Changing an antibody at the surface of a zinc finger protein

A glutamine at the end of a helix, just before the chain turns into a loop, marks this site on the CHC2 zinc finger domain-containing protein from Pelagicoccus sp. SDUM812002. The binder is an antibody Fv with a heavy and a light chain. All structures and binding outcomes here are computed estimates, and none has been measured.

Target sequence: MGKYVNKDSVLRIKKAVEICDHIQSQFPLRRDGELLRGCSPFCGDPRNQCLAVDRTKQRFRCERTGIAGDVIEFEMRSNGIEFVEAVEMLALEYDVYIEYGRTRGFENRRRLNRQ

Starting antibody: VH: QVQLKESGPGLVAPSQSLSITCTVSGFSLTDYHVNWVRQPPGKGLEWLGMIRATGFTFYNSALKSRLSISKDNSKSQVFLKMNSLHTDDTARYYCARNGMRVMAYWGQGTTLTVSS VL: DIQMTQSPASLSASVGETVTITCRASGNVYNSLAWYQQKQGKSPQLLVYYASFLADGVPSRFSGSGSGTQYSLKINSLQPEDFGSYYCQHFRHPTRTFGGGTKLEIK

Predicted structure:
């Protein structure tokens, strides 16, 4: 029985975290036309600058591996962690309030009978 | 050009508190994380903690109760405070900036001796 | 916290030899592993990040490998300037832990 973060909390994370600034604090990026580019933690070829980050779309892409997504996906894949852990880390770092789904067994029959 | 320089008291008595300052240049503390690492004489490296660009901190769990890391972005300074010093806290203390999630740029370190 | 067990603690080798230093993590670090070199009296310097990527300016005789809990640093054709200490470090968020270090002596 795992917990999960509700949709509104995920949207709050994406609103609070600017992907280019977040990634740039850990991985060097430079402007290349409409994108920011840098060495990808996914492919590791410093000559090719495989990581592309789109400020308008708030998404990243590693052009060598095809790994792509939003800032939550970036944290999952670059840290080797699951979705809930990535959301929790971002929430702590950016001081975002998050809410969990009803997965802790709080809705089991024993709890309902106690009402 | 990225530079980090540590400065501290040099000598401190046991049970007192340590305060070391890392002064940075060539980058903004609002853009990068900074780590603290120490190395006792003749021994290996020990990670103490990190302050992230946002100001959020993480600590070595064994030392967490005695450590505090803070910063002043406008002065380009990061601060390490450690309470209740013991003689085995004698070490060279380094600050280091992240790059690719690893400590890519290091200061020269400053030596702290804890002695009666 | 994930602990790093580094071996050997010390190593003597001649110029031109190939040496291997190993690190074992107490839990999977998902290639979030770095290697640092520290020459006598100097600050550490990054050699390898994400297990196998060489930092800028690092000679190609250095290579990192491994996955999961087992990682290695290999130095081919050892040079006199390679003398010093070597440390592995995991950086699986939120913490970092260094290995105990390997002192490499040339001769």

Numbering runs sequentially along each chain and follows no antibody scheme. Each trial modifies the incumbent, the best design so far, and is compared with it.

1. What happens on changing heavy glycine 99 to histidine? Result: predicted affinity is higher, and this design becomes the incumbent. In CDR-H3, glycine only grazes target Gln26, whereas histidine rests against target Pro28. Light Tyr49 and Phe53 gain contact with target Pro46, though light Tyr50 loses a hydrogen bond to the target's Ser78 backbone and light Phe53 leaves target Cys43. The added packing on prolines plausibly outweighs those losses.

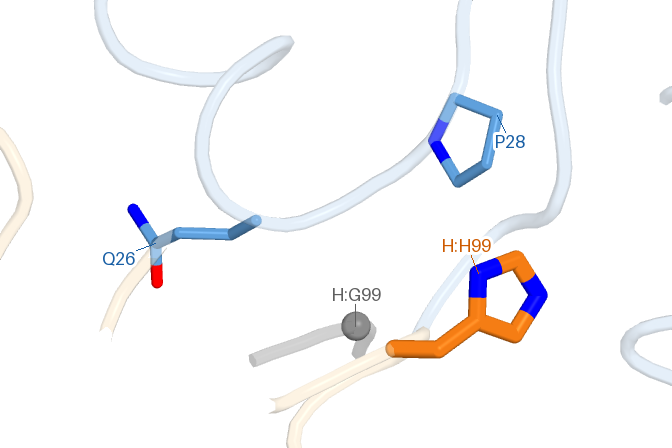
Heavy glycine 99 to histidine near target Gln26 and Pro28, with the old side chain gray, the new one orange and the target blue. The close-ups each come from a single predicted structure, whose polar contacts are dashed; only those that persist from model to model count as bonds in the text.

2. How does heavy alanine 53 to proline fare in CDR-H2? Result: predicted affinity is essentially unchanged, so the incumbent stays. Proline settles against target Ser25, which alanine only brushes, but this small contact seems to add little.

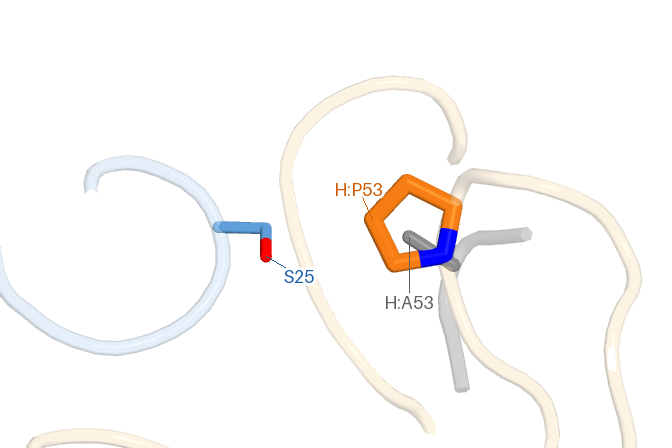
Heavy alanine 53 to proline beside target Ser25.

3. What about heavy methionine 100 to leucine with heavy alanine 104 to aspartate? Result: a large predicted loss, with no reliable pose. In CDR-H3, heavy Met100 makes a backbone-to-backbone hydrogen bond with target Gln26 and lies against Phe27, Pro28, Cys39 and Pro46. Heavy Ala104 has no lasting target contact. This trial cannot separate the two changes.

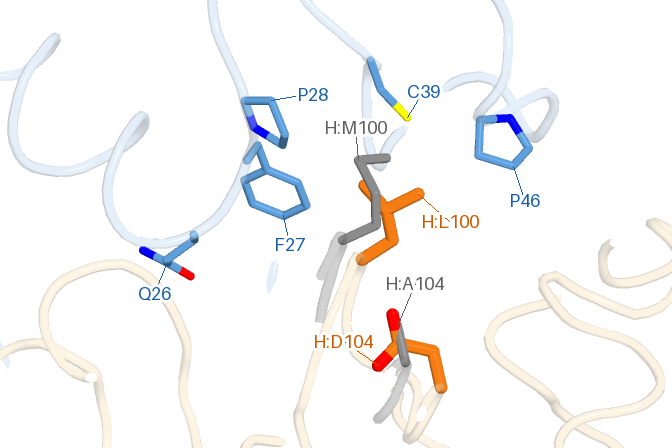
Heavy methionine 100 to leucine and alanine 104 to aspartate, with target Gln26, Phe27, Pro28, Cys39 and Pro46.

4. What does heavy arginine 101 to phenylalanine do in CDR-H3? Result: it is predicted to destabilize the complex severely. Arginine hydrogen-bonds to target Gln26, Ser78 and Asn79 while leaning on Phe27. The variant has no dependable pose, probably because a phenyl ring cannot supply those bonds.

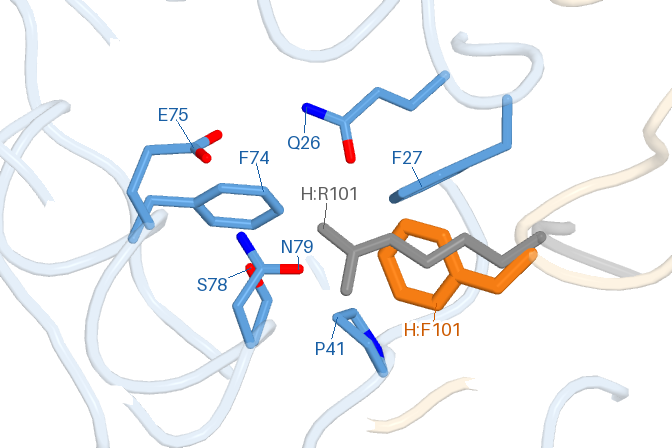
Heavy arginine 101 to phenylalanine among target Gln26, Phe27, Ser78 and Asn79.

5. What follows from heavy methionine 100 to asparagine? Result: predicted affinity is far lower, and the pose becomes uncertain. A short, polar amide is likely a poor match for the nonpolar patch that methionine covers around target Phe27, Cys39 and Pro46.

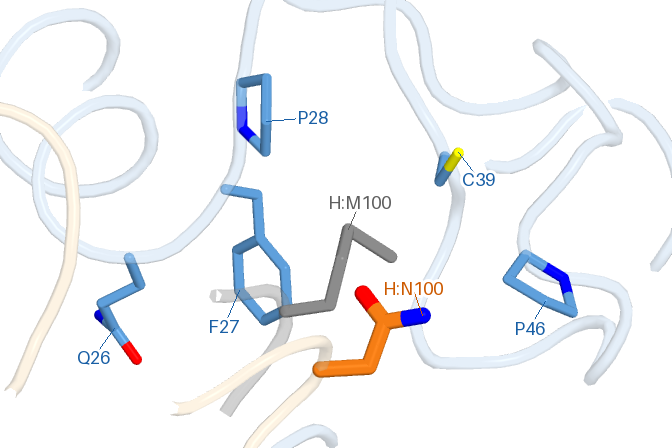
Heavy methionine 100 to asparagine near target Phe27, Cys39 and Pro46.

6. How does heavy arginine 101 to histidine compare? Result: the antibody is predicted to bind more weakly. Histidine keeps hydrogen bonds to target Gln26, Ser78 and Asn79, which may explain why it fares better than phenylalanine. The bond to the target's Ser78 backbone passes to light Tyr50, and heavy Met100 gains target Pro41. However, light Tyr49 and Phe53 leave target Pro46, and heavy His33 leaves target Ser25. The shorter side chain may shift the antibody's seating.

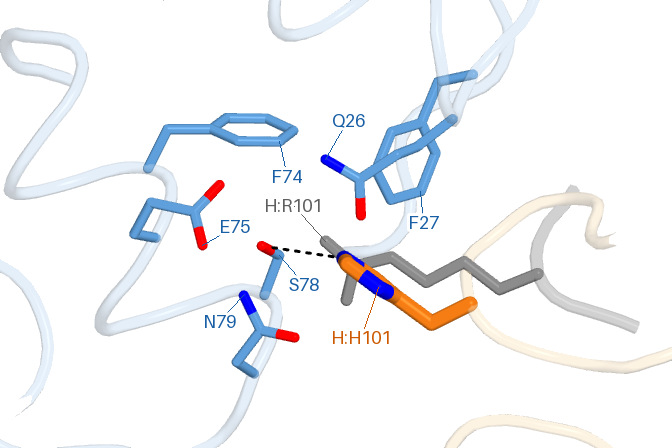
Heavy arginine 101 to histidine among target Gln26, Phe27, Ser78 and Asn79.

7. What comes of heavy methionine 100 to isoleucine plus light phenylalanine 53 to tyrosine? Result: the pair is computed to be strongly unfavorable, with no settled pose. Isoleucine branches next to the backbone that bonds to target Gln26. Tyrosine adds a hydroxyl to a CDR-L2 ring lying on target Gly44, Asp45 and Pro46. Either could disturb the fit.

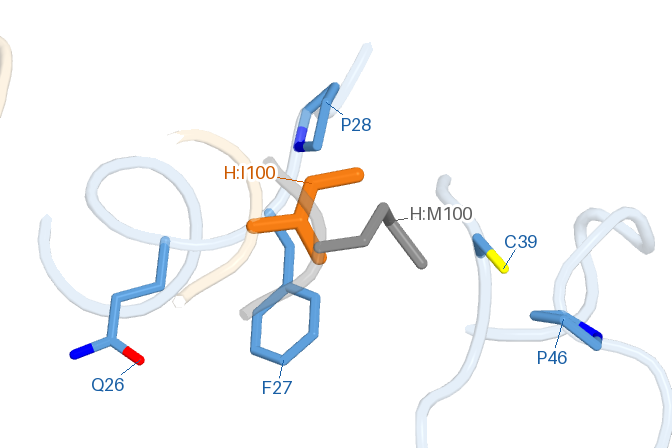
Heavy methionine 100 to isoleucine near target Gln26, Phe27, Cys39 and Pro46.

8. What is the effect of heavy histidine 33 to phenylalanine in CDR-H1? Result: a steep predicted loss. Histidine sits against target Ser25 and Gln26, while the variant finds no convincing pose. A larger, wholly nonpolar ring may crowd this polar spot.

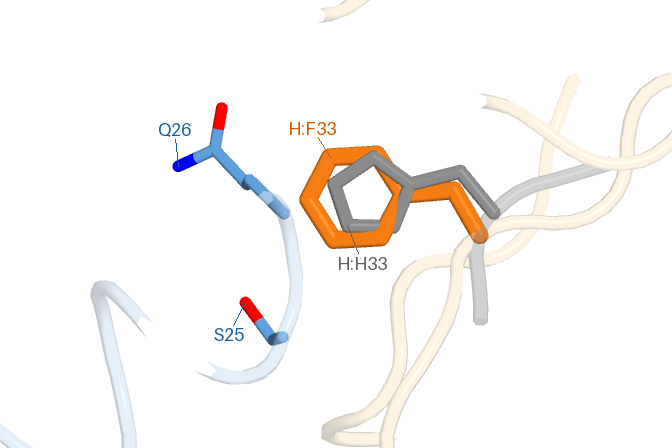
Heavy histidine 33 to phenylalanine beside target Ser25 and Gln26.

9. How about heavy methionine 100 to isoleucine with light alanine 55 to glutamate? Result: predicted affinity is much lower, and no clear pose emerges. Light Ala55, in CDR-L2, only skims target Arg47. Isoleucine has now appeared in two large predicted losses, which casts suspicion on its branched shape, although it is never tested alone.

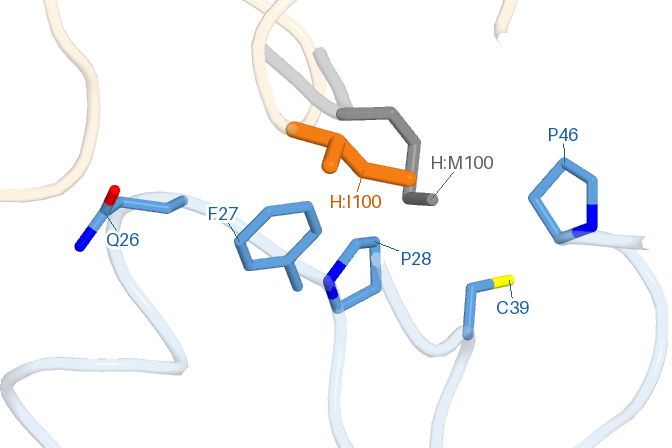
Heavy methionine 100 to isoleucine, overlaid on the earlier design's pose, with target Gln26, Phe27, Cys39 and Pro46.

10. What do heavy threonine 54 to arginine and light alanine 55 to asparagine do together? Result: they are predicted to destabilize the complex greatly, leaving the pose unresolved. In CDR-H2, threonine hydrogen-bonds to target Glu93 and nestles against it and Tyr94. Arginine may be too long here despite its complementary charge, but the light-chain change near target Arg47 could also contribute.

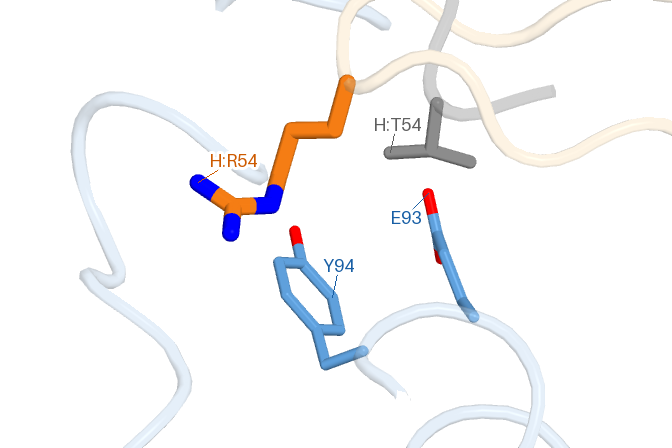
Heavy threonine 54 to arginine beside target Glu93 and Tyr94.

11. How do heavy alanine 53 to aspartate and heavy arginine 101 to threonine fare? Result: the design is predicted to bind far more weakly and has no trustworthy pose. Threonine is probably too short to bridge target Gln26, Ser78 and Asn79 as arginine does. The effect of the new charge near target Ser25 cannot be separated out.

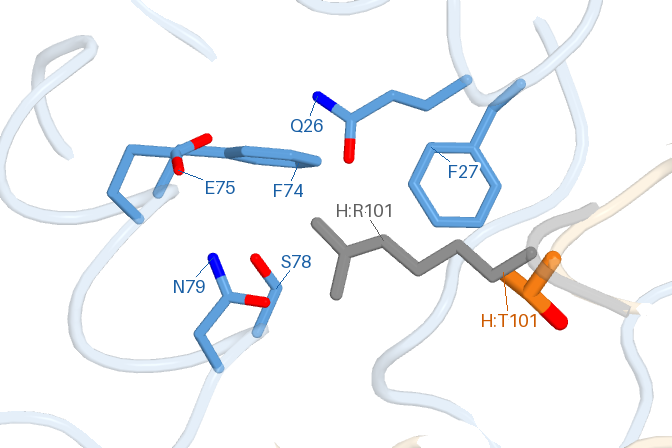
Heavy arginine 101 to threonine, overlaid on the earlier design's pose, with target Gln26, Ser78 and Asn79.

12. What happens with heavy aspartate 31 to asparagine and heavy histidine 33 to glycine? Result: the pair is computed to be roughly neutral, and the incumbent stays. Asparagine brushes target Ser25, as aspartate does, and also Gln24. Glycine gives up histidine's packing on target Ser25 and Gln26. That packing appears dispensable, at least in this combination.

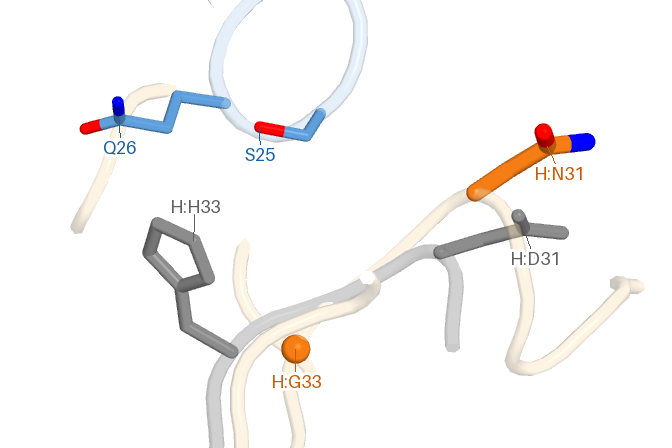
Heavy histidine 33 to glycine and aspartate 31 to asparagine, with target Ser25 and Gln26.

13. What about light tyrosine 50 to asparagine with light leucine 54 to aspartate, both in CDR-L2? Result: a major predicted loss, without a reliable pose. Tyrosine covers target Phe27, Pro41 and Pro46, and leucine's backbone hydrogen-bonds to target Arg47. Removing the ring from that nonpolar surface is a plausible cause, though neither change is isolated.

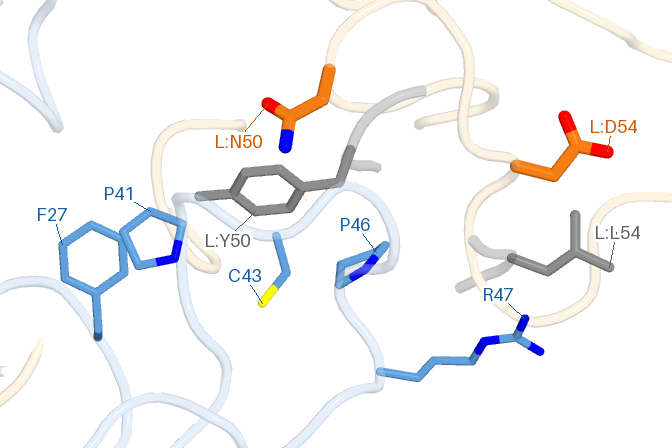
Light tyrosine 50 to asparagine and leucine 54 to aspartate, with target Phe27, Pro41, Pro46 and Arg47.

14. What follows from heavy histidine 33 to asparagine and heavy arginine 101 to lysine? Result: predicted affinity is sharply lower, and the pose is uncertain. Lysine keeps the charge but lacks arginine's broad hydrogen-bonding group for target Gln26, Ser78 and Asn79. Asparagine, replacing the ring beside target Ser25, may share responsibility.

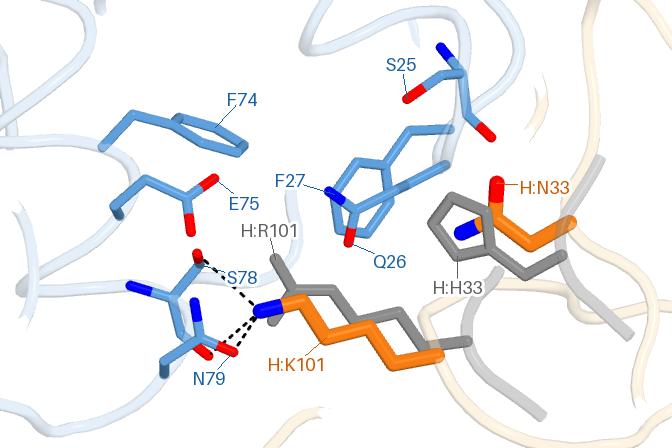
Heavy arginine 101 to lysine and histidine 33 to asparagine, with target Ser25, Gln26, Ser78 and Asn79.

15. What does heavy threonine 54 to isoleucine do? Result: it is computed to be highly unfavorable, with no dependable pose. Isoleucine keeps threonine's branching but adds bulk and lacks the hydroxyl. Together with trial 10, this suggests that target Glu93 prefers a small hydrogen-bond donor here.

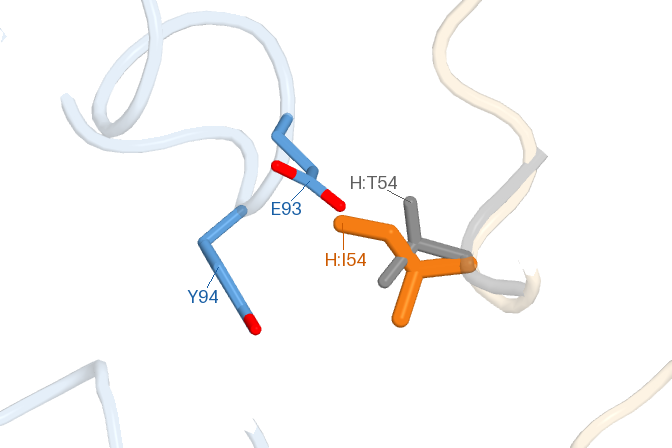
Heavy threonine 54 to isoleucine, overlaid on the earlier design's pose, with target Glu93 and Tyr94.

16. How does heavy methionine 100 to leucine fare with light tyrosine 30 to aspartate? Result: a large predicted gain, making this the new incumbent. Leucine keeps the backbone bond to target Gln26 and the packing on Phe27, Cys39 and Pro46, losing Pro28. Light position 30, in CDR-L1, has no lasting target contact before or after. In CDR-L3, light Arg92 gains contact with target Asn79, and light His93 a hydrogen bond to target Glu85. These may help, but neither change can take sole credit. Leucine evidently can fit, which points to heavy Asp104 as the likelier problem in trial 3.

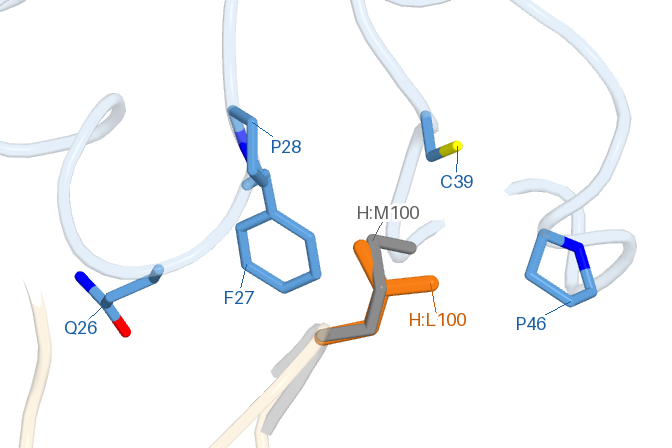
Heavy methionine 100 to leucine near target Gln26, Phe27, Cys39 and Pro46.

17. What comes of heavy arginine 52 to asparagine and heavy glycine 55 to aspartate in CDR-H2? Result: the antibody is predicted to bind much more weakly, with no settled pose. Asparagine cannot replace arginine's salt bridge to target Glu93. Aspartate adds charge and restricts the loop where glycine grazes target Arg114. Either could matter.

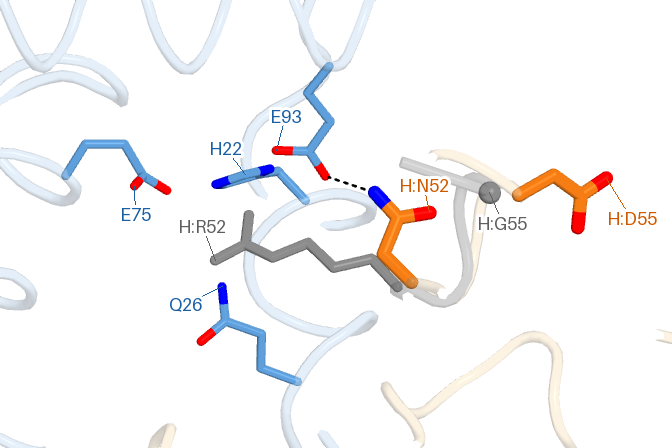
Heavy arginine 52 to asparagine and glycine 55 to aspartate, with target His22, Gln26, Glu75 and Glu93.

18. What is the effect of heavy phenylalanine 56 to arginine? Result: it is predicted to destabilize the complex severely, and no clear pose remains. This CDR-H2 ring lies against target Leu92 and Glu93. Its flat, nonpolar face seems more useful there than a charge opposite the glutamate.

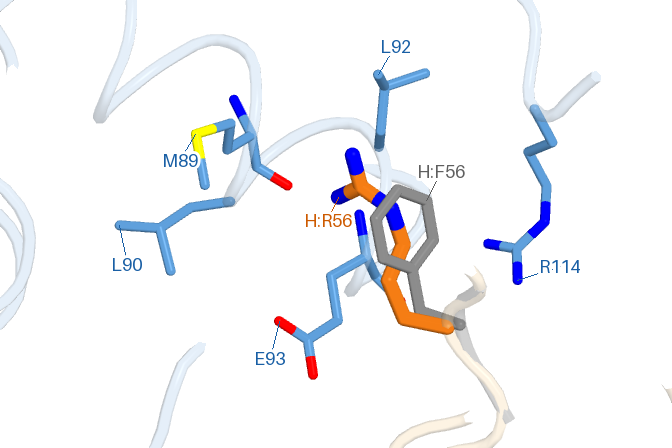
Heavy phenylalanine 56 to arginine, overlaid on the earlier design's pose, with target Leu92 and Glu93.

The best design comes from trial 16 and carries heavy His99, heavy Leu100 and light Asp30. It has a confidently modelled interface and is predicted to bind far more tightly than the starting antibody.

Final antibody: VH: QVQLKESGPGLVAPSQSLSITCTVSGFSLTDYHVNWVRQPPGKGLEWLGMIRATGFTFYNSALKSRLSISKDNSKSQVFLKMNSLHTDDTARYYCARNHLRVMAYWGQGTTLTVSS VL: DIQMTQSPASLSASVGETVTITCRASGNVDNSLAWYQQKQGKSPQLLVYYASFLADGVPSRFSGSGSGTQYSLKINSLQPEDFGSYYCQHFRHPTRTFGGGTKLEIK

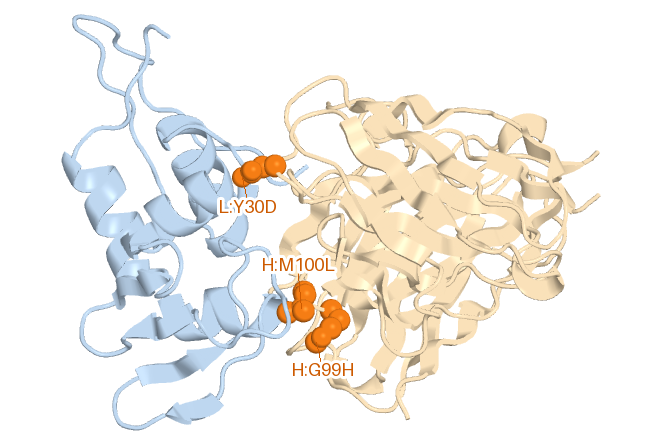
The final complex, with the target pale blue, the antibody pale orange and side chains that differ from the start as orange spheres.

What does this target want? At the center, the predictions favor a nonpolar side chain without branching next to the backbone at heavy 100, covering target Phe27, Cys39 and Pro46 while its backbone bonds to Gln26. Leucine paired with light Asp30 does best. Heavy 101 favors arginine, whose reach and hydrogen bonds suit target Gln26, Ser78 and Asn79. Histidine at heavy 99 is preferred to glycine, although it has no steady contact in the final model.

On one flank, the predictions favor heavy Arg52, Thr54 and Phe56, offering a charge, a hydroxyl and a ring to the helix around target Glu93. On the other, light Tyr49, Tyr50 and Phe53 lay aromatic rings on the target's loop from Pro41 to Pro46.

The predictions argue against asparagine and probably isoleucine at heavy 100, replacing heavy Arg101, added bulk at heavy 54, phenylalanine at heavy 33 and arginine at heavy 56. Even a change that looks conservative, or offers the complementary charge, can be a large predicted loss on this surface.